The starting design is a 90-residue helical minibinder that lays its third and fourth helices against a SUEL-type lectin domain-containing protein from gars (Lepisosteidae). All structures and binding effects described here are predicted by computation, and none is an experimental finding.

Target sequence: FCPAVTRESIACEGFSAQLSCAEEGFIDVQSANYGRTDRSTCSRGRPSDQVTNDQCYLPSTLSLMSQRCDGEPRCDIAATNHVFPDPCDGTYKYLNVTYSCAPS

Starting binder sequence: SEFFESLSDEDKKELEELISRMRDEIRREGLEDAEDVSQLLYNMQEEVMDAAEEFVKKQGGKYSDDYDDILQYAYSESKDIVEYYEDLLQ

Predicted structure:
């Protein structure tokens, strides 16, 4: 008996999130947000007005991540407004993804 | 990169030294601390941001308006380390 392992991947805007199960199975995305839900994550070097909105949610993040990554052993997703609709202009965003590795 | 090539020779040297130290820190973290690729990727982003911030500070704020360009350059100079550890951790 082993509990399922949950992994977290965080990519600041302009970086890429990399999800990897490789030999441990296939990606199963459990939750995700592209936006900002706190003031400290991905805040280094940013003016305060770019990180004070901690109510920045993109509800479609989970479905977008699942469509791209579920069932894959590995997935690389850019945390950019080219990939995700911008939920809050003027806020420096990040992608936060929680996933597990499931057998086929 | 176009940003890097726009720097004076002295500023290029300073940025290259910062990038070298940043890369050493990312490698050390991959060898000693990271439990998986995801943790290494987040730690790398913090190191990249620290290098960009240090460069701006060392230049007396001269490049403050170019912070995002510095960040993207430092990030581009870190990707090979991720690829190495990803292959190793498979």
């Amino acid at each position: 008996f082993c509990p399922a392992v949950t992994r977290e991947s965080i990519a600041c805007e302009g970086f890429s999130a990399q999800l990897s199960c490789a030999e441990e199975g296939f990606i199963d995305v459990q939750s995700a947000n592209y936006g900002r839900t706190d003031r400290s994550t991905c805040s280094r070097g940013r003016p305060s007005d770019q990180v004070t909105n901690d109510q920045c949610y993109l509800p479609s993040t989970l479905s977008l991540m699942s469509q791209r990554c579920d069932g894959e052993p590995r997935c690389d997703i850019a945390a950019t407004n080219h990939v995700f609709p911008d939920p809050c202009d003027g806020t420096y965003k990040y992608l936060n993804v929680t996933y597990s590795c499931a057998p086929s | 990169s176009e940003f890097f090539e726009s720097l004076s020779d002295e500023d290029k040297k300073e940025l290259e030294e910062l990038i070298s130290r940043m890369r050493d820190e990312i490698r050390r973290e991959g060898l000693e601390d990271a439990e998986d690729v995801s943790q290494l990727l987040y730690n790398m982003q913090e190191e990249v941001m620290d290098a960009a911030e240090e460069f701006v500070k060392k230049q007396g704020g001269k490049y403050s308006d170019d912070y995002d360009d510095i960040l993207q350059y430092a990030y581009s100079e870190s990707k090979d380390i991720v690829e190495y550890y990803e292959d190793l951790l498979q």

On the target's strands, the binder's Val48, Leu71 and Tyr75 gather around Phe15, while its Gln45 and Tyr75 hydrogen-bond to the backbone. The binder's Leu41 and Glu86 meet the target's Gln18. In a neighboring target loop, Arg44 and Arg46 form salt bridges with the binder's Asp50 and Asp68, respectively. Every mutation is made in the binder, on the best design so far, called the reference.

True or false: relative to the reference, Glu46 to Gln together with Glu86 to Lys would favor binding. False; the pair is predicted to disfavor it strongly. Glu46, on helix 3, only grazes the target's Arg44, and Glu86, on helix 4, hydrogen-bonds to the target's Gln18. The variant has no reliable placement on the target. Losing negative charge near target arginines may hurt, but the two mutations cannot be separated.

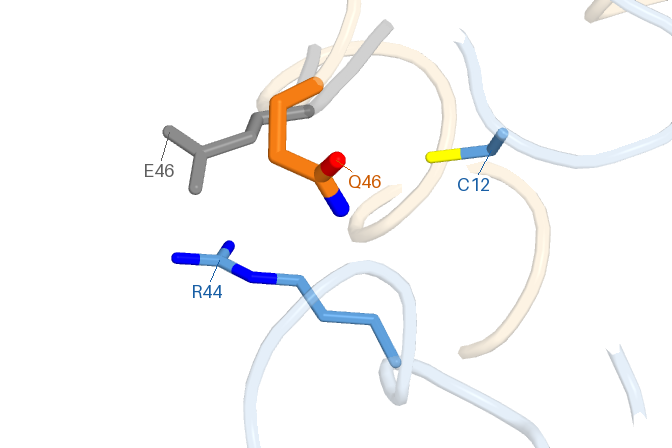
Glu46 to Gln, overlaid on the reference pose near the target's Cys12 and Arg44, with the old side chain gray, the new one orange and target residues blue. Only one of the repeated predictions is pictured each time, with dashes for its possible hydrogen bonds; the text follows the consensus of the predictions, so the two can differ.

After Tyr67 to Arg, does the binder hold the target more or less avidly? Far less avidly, the prediction suggests. On helix 4, Tyr67 rests against the target's Gly45 and hydrogen-bonds to the backbone of its Arg44. With arginine there, no dependable complex emerges. A positive side chain is plausibly unwelcome beside a loop that already carries arginines.

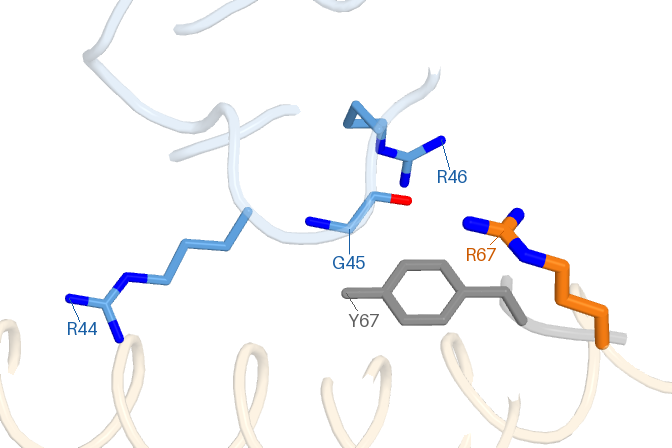
Tyr67 to Arg, overlaid on the reference pose by the target's Arg44, Gly45 and Arg46.

True or false: a variant with Ser38 to Arg and Glu86 to Gln would outperform the reference in binding. False, it is expected to underperform by a wide margin. Ser38, on helix 3, just brushes the target's Glu8, Ser9, Gln18 and Tyr99, while Glu86 bonds to that same Gln18. The variant's position is uncertain. Arginine may crowd the strands, though either mutation could be responsible.

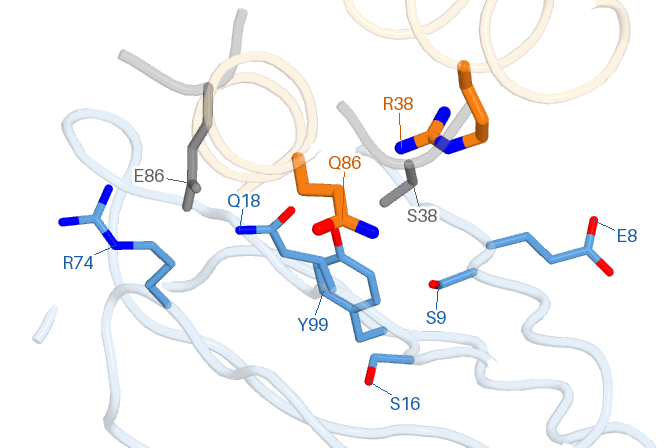
Ser38 to Arg and Glu86 to Gln, overlaid on the reference pose near the target's Glu8, Gln18 and Arg74.

True or false: Ile19 to Val combined with Asp66 to Glu would favor binding. False; computed binding is much poorer. Neither Ile19 in helix 2 nor Asp66 in a loop keeps in contact with the target, yet the variant finds no clear way to dock. The contacts do not explain this.

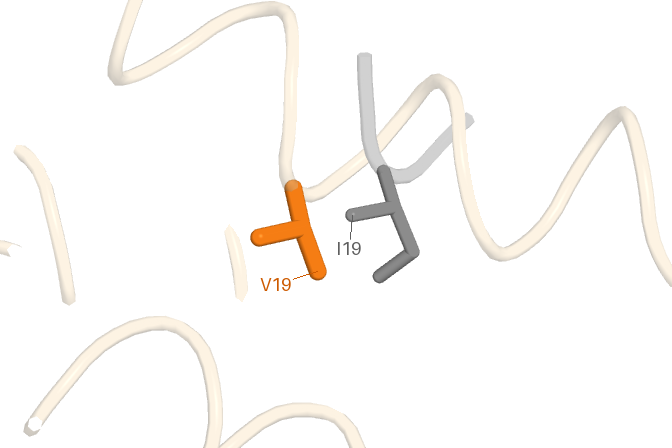
Ile19 to Val, overlaid on the reference pose, with no target residue near enough to draw.

Does Leu71 to Met make binding more or less avid? Much less avid, according to the model. Leu71, on helix 4, presses against the target's Phe15, and the methionine variant has no trustworthy pose. Both side chains are hydrophobic, so the compact, branched shape of leucine may be what suits this spot.

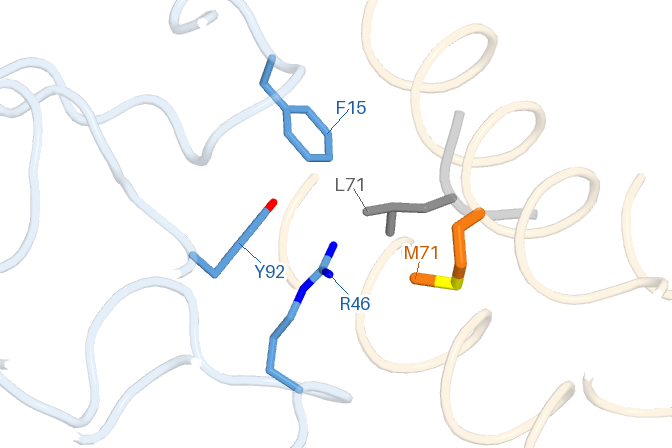
Leu71 to Met, overlaid on the reference pose among the target's Phe15, Arg46 and Tyr92.

True or false: the Ser38 to Asn variant would outperform the reference. True, it is predicted to bind far better. Where serine only skims the strands, the slightly longer asparagine settles against the target's Glu8, perhaps filling a gap. Other contacts shift too: the binder's Glu46 now forms a salt bridge with the target's Arg44. This variant becomes the reference.

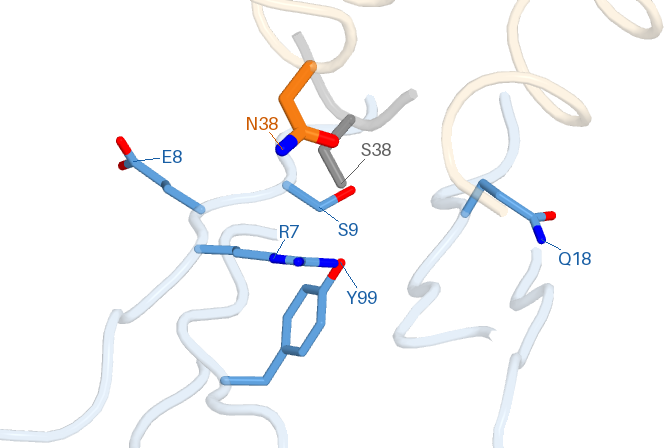
Ser38 to Asn, with the target's Arg7, Glu8, Ser9, Gln18 and Tyr99.

True or false: Asn38 to Arg along with Glu46 to Asp would favor binding. False; the model has them disfavoring it heavily. In the reference, Asn38 touches the target's Glu8 and Glu46 pairs with the target's Arg44, but the variant cannot be placed with confidence. Arginine at 38 again accompanies a large loss, though it has not been tested alone.

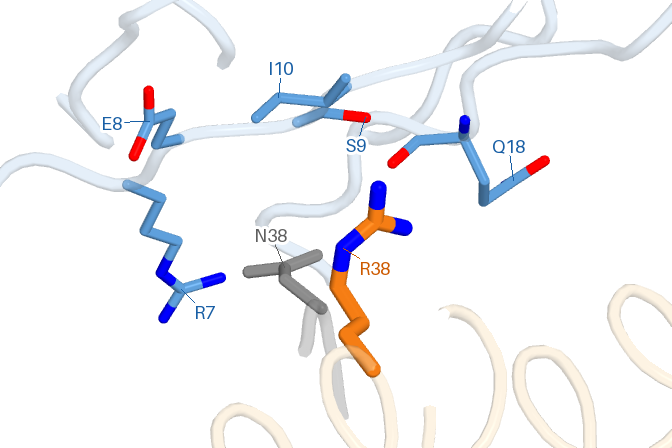
Asn38 to Arg, overlaid on the reference pose near the target's Arg7, Glu8 and Gln18.

With Glu46 to Asn, is the target bound more or less avidly? Apparently neither; predicted binding is about the same. Asparagine gives up the salt bridge with the target's Arg44 but still lies against that residue. The charge pair therefore seems dispensable here. The reference keeps Glu46.

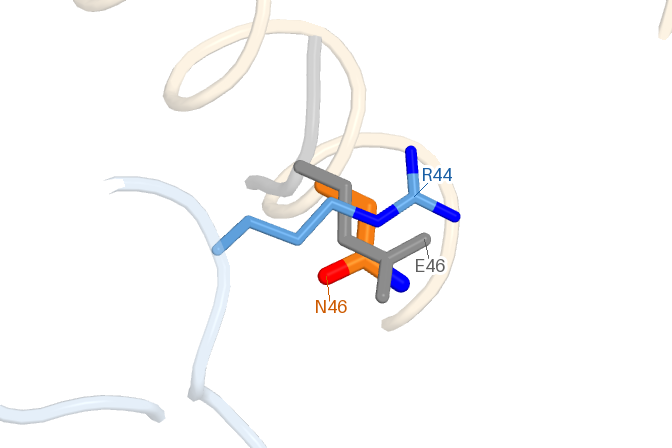
Glu46 to Asn beside the target's Arg44.

True or false: a variant carrying Tyr75 to Phe and Glu86 to Phe would outperform the reference. False, it is computed to bind less well. On helix 4, Phe75 keeps contact with the target's Phe15 but lacks the hydroxyl that bonds to the backbone of the target's Ser16. Glu86 lies against the target's Gln18, and Phe86 spreads further, onto Leu19, Ser20 and Arg74. Meanwhile the binder's Tyr42 and Gln45 stop packing against the target's Thr41 and Cys12, respectively. The added surface apparently fails to repay these losses, and neither mutation can be singled out.

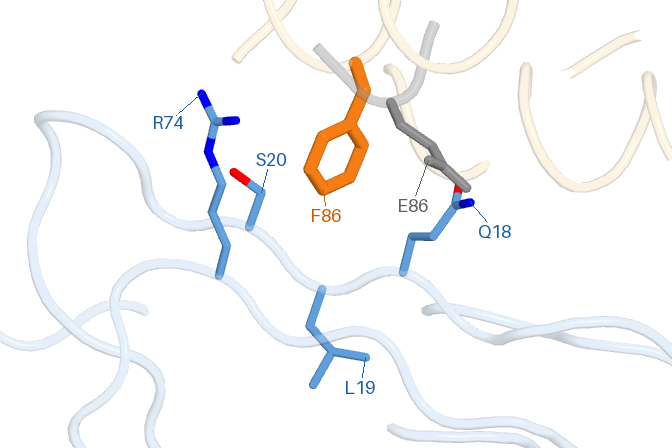
Glu86 to Phe, with the target's Gln18, Leu19, Ser20 and Arg74.

True or false: Asn38 to Thr would favor binding. False; it is expected to disfavor binding greatly. Threonine keeps asparagine's contact with the target's Glu8 and even adds a hydrogen bond to its backbone, so the contacts do not account for the drop. An extra hydrogen bond does not guarantee a better design.

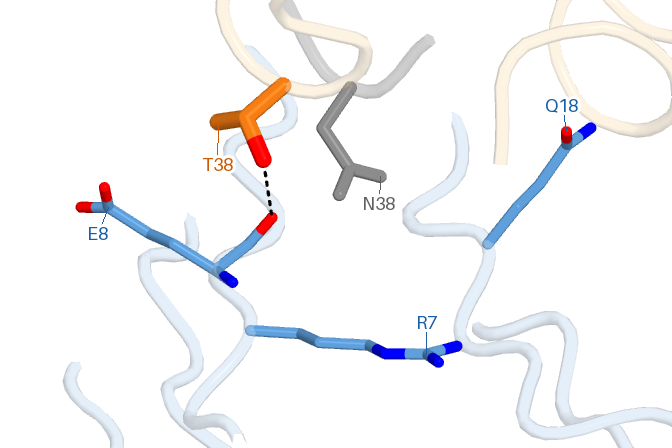
Asn38 to Thr near the target's Arg7, Glu8 and Gln18.

After Asp68 to Ala, does the binder bind more or less avidly? Less avidly, in the prediction. Asp68, on helix 4, forms a salt bridge with the target's Arg46, whereas alanine makes no lasting contact. The binder's Tyr67 gains a hydrogen bond to that arginine and its Met49 reaches the target's Cys42, but these seem not to replace the charge pair.

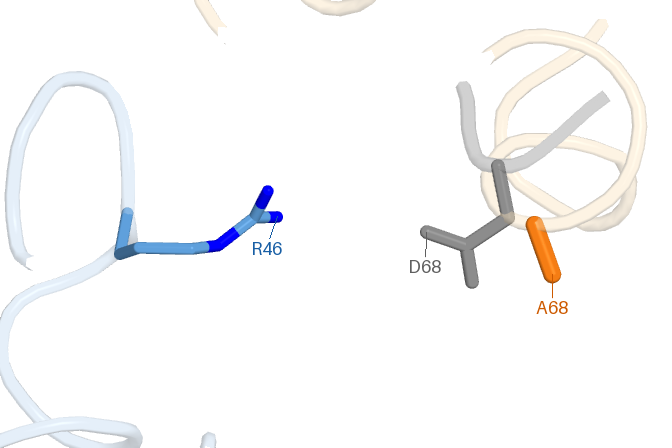
Asp68 to Ala beside the target's Arg46.

True or false: the Tyr67 to Phe variant would outperform the reference. True, its modelled binding is better. In the current reference, Tyr67 leans on the target's Arg46, and phenylalanine covers both Arg46 and Gly45. Given the earlier result with arginine, the uncharged ring seems to be the useful part, and it may sit closer to the loop without a hydroxyl. Phe67 joins Asn38 in the reference.

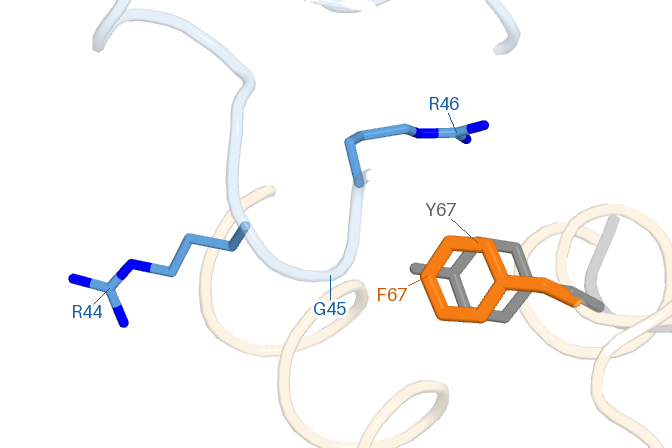
Tyr67 to Phe against the target's Arg44, Gly45 and Arg46.

True or false: Asn38 to Met paired with Glu53 to Asp would favor binding. False; the pair is predicted to weaken it sharply. In this reference, Asn38 only lightly touches the target's Arg7, Glu8, Gln18 and Tyr99, and Glu53, also on helix 3, grazes the target's Gly45. The variant has no well-defined pose. Such faint contacts explain little, although the result fits a narrow tolerance at 38.

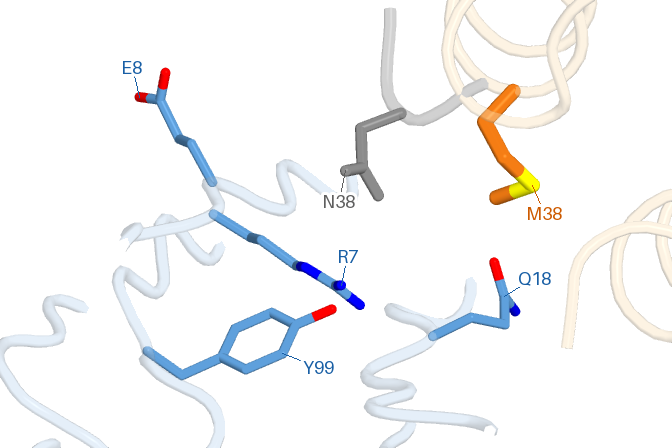
Asn38 to Met, overlaid on the reference pose near the target's Arg7, Glu8, Gln18 and Tyr99.

After Val48 to Ile and Glu86 to Ser, is binding more or less avid? More avid, the model suggests. On helix 3, Ile48 keeps valine's contact with the target's Phe15 and offers a little more hydrophobic surface. Glu86 lies against the target's Gln18 but near the like charge of its Asp76. Serine removes that charge, and its backbone hydrogen-bonds to the target's Arg74. Either mutation could supply the gain, and both enter the reference.

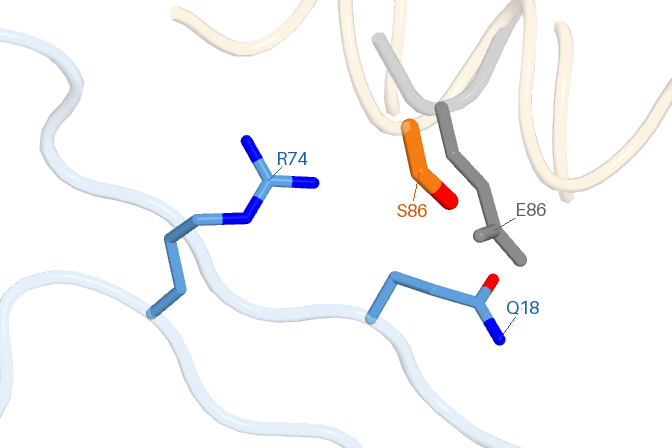
Glu86 to Ser, with the target's Gln18 and Arg74.

True or false: a variant with Glu46 to Leu and Leu71 to Phe would outperform the reference. False, it is expected to bind far worse. Leu46 stays against the target's Arg44 without the salt bridge, and Phe71 extends from the target's Phe15 onto Gly14. The binder's Met49 trades the target's Cys42 for Phe15. Since Asn46 loses the same bridge harmlessly, a crowding ring at 71 or a nonpolar side chain at 46 is a likelier cause.

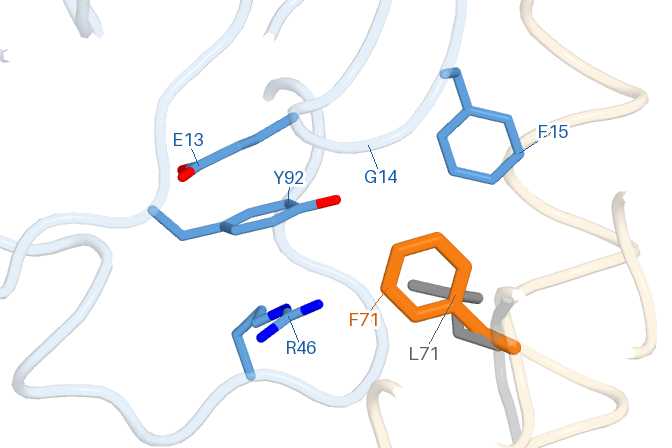
Leu71 to Phe among the target's Gly14, Phe15, Arg46 and Tyr92.

True or false: Arg27 to Ile plus Lys79 to Leu would favor binding. False; computed binding is essentially unaffected. Position 27 on helix 2 and position 79 on helix 4 make no sustained target contact before or after, which fits the neutral result. Neither mutation is kept.

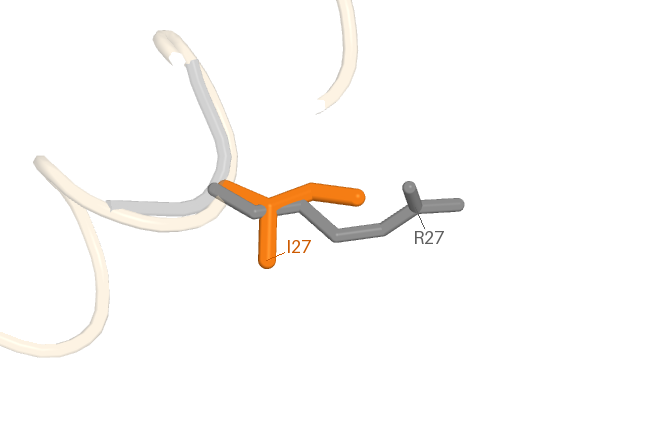
Arg27 to Ile, with no target residue within drawing range.

Does Glu46 to Tyr leave the binder more or less avid? Less avid, by prediction. Tyrosine remains against the target's Arg44 and exchanges the salt bridge for a hydrogen bond to the backbone of the target's Cys42. The binder's Tyr42 loses its own bond to that backbone and its contact with the target's Thr41, and the binder's Gln45 no longer packs against the target's Cys12. The large ring appears to displace useful neighbors, and Glu46 stays.

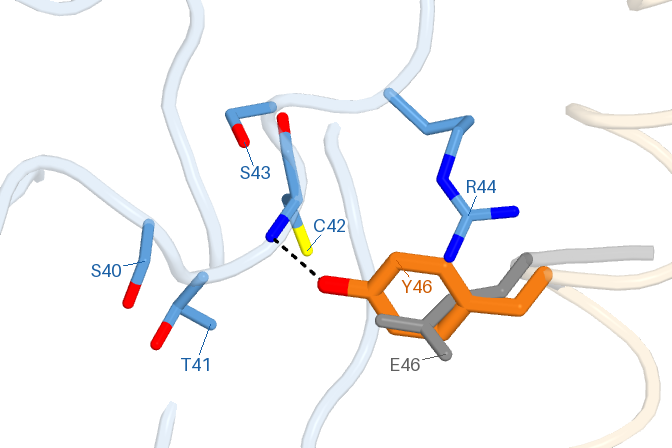
Glu46 to Tyr along the target's Thr41, Cys42, Ser43 and Arg44.

The best design overall carries Ser38 to Asn, Val48 to Ile, Tyr67 to Phe and Glu86 to Ser. It is predicted to bind far better than the starting design, with a confidently modelled interface.

Final binder sequence: SEFFESLSDEDKKELEELISRMRDEIRREGLEDAEDVNQLLYNMQEEIMDAAEEFVKKQGGKYSDDFDDILQYAYSESKDIVEYYSDLLQ

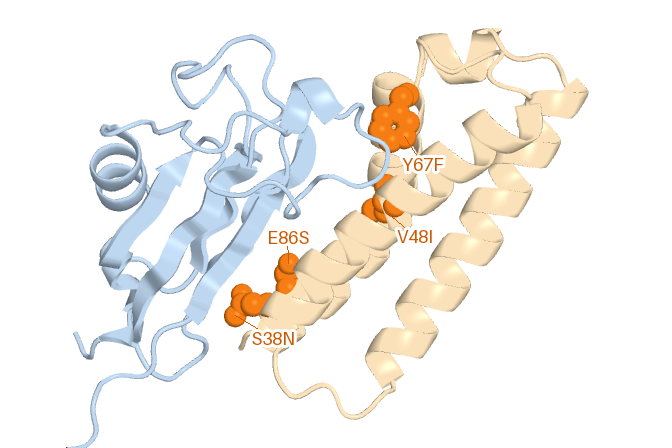
The whole final complex, with the target pale blue, the binder pale orange and side chains that differ from the start as orange spheres.

For this target, the predictions favor a hydrophobic cradle around its Phe15, made by the binder's Ile48, Leu71 and Tyr75. The binder's Tyr42, Gln45, Gln72 and Tyr75 secure that region with hydrogen bonds to the target's backbone, and its Met49 covers the target's Cys12, Cys42 and Arg44, although most of these positions were never varied. At the target's Arg44 to Arg46 loop, the predictions favor phenylalanine at binder position 67 and an acid at 68, with the untested Asp50 supplying another salt bridge. Binder position 46 accepts glutamate or asparagine. At the edges, position 38 does best with asparagine, and serine at 86, tested only alongside Ile48, suits the area near the target's Arg74 and Asp76.

The predictions argue against arginine at binder position 67, threonine at 38, methionine at 71, tyrosine at 46 and removal of the acid at 68. Long side chains at 38 and phenylalanine at 71 are also suspect, though they appear only alongside other mutations.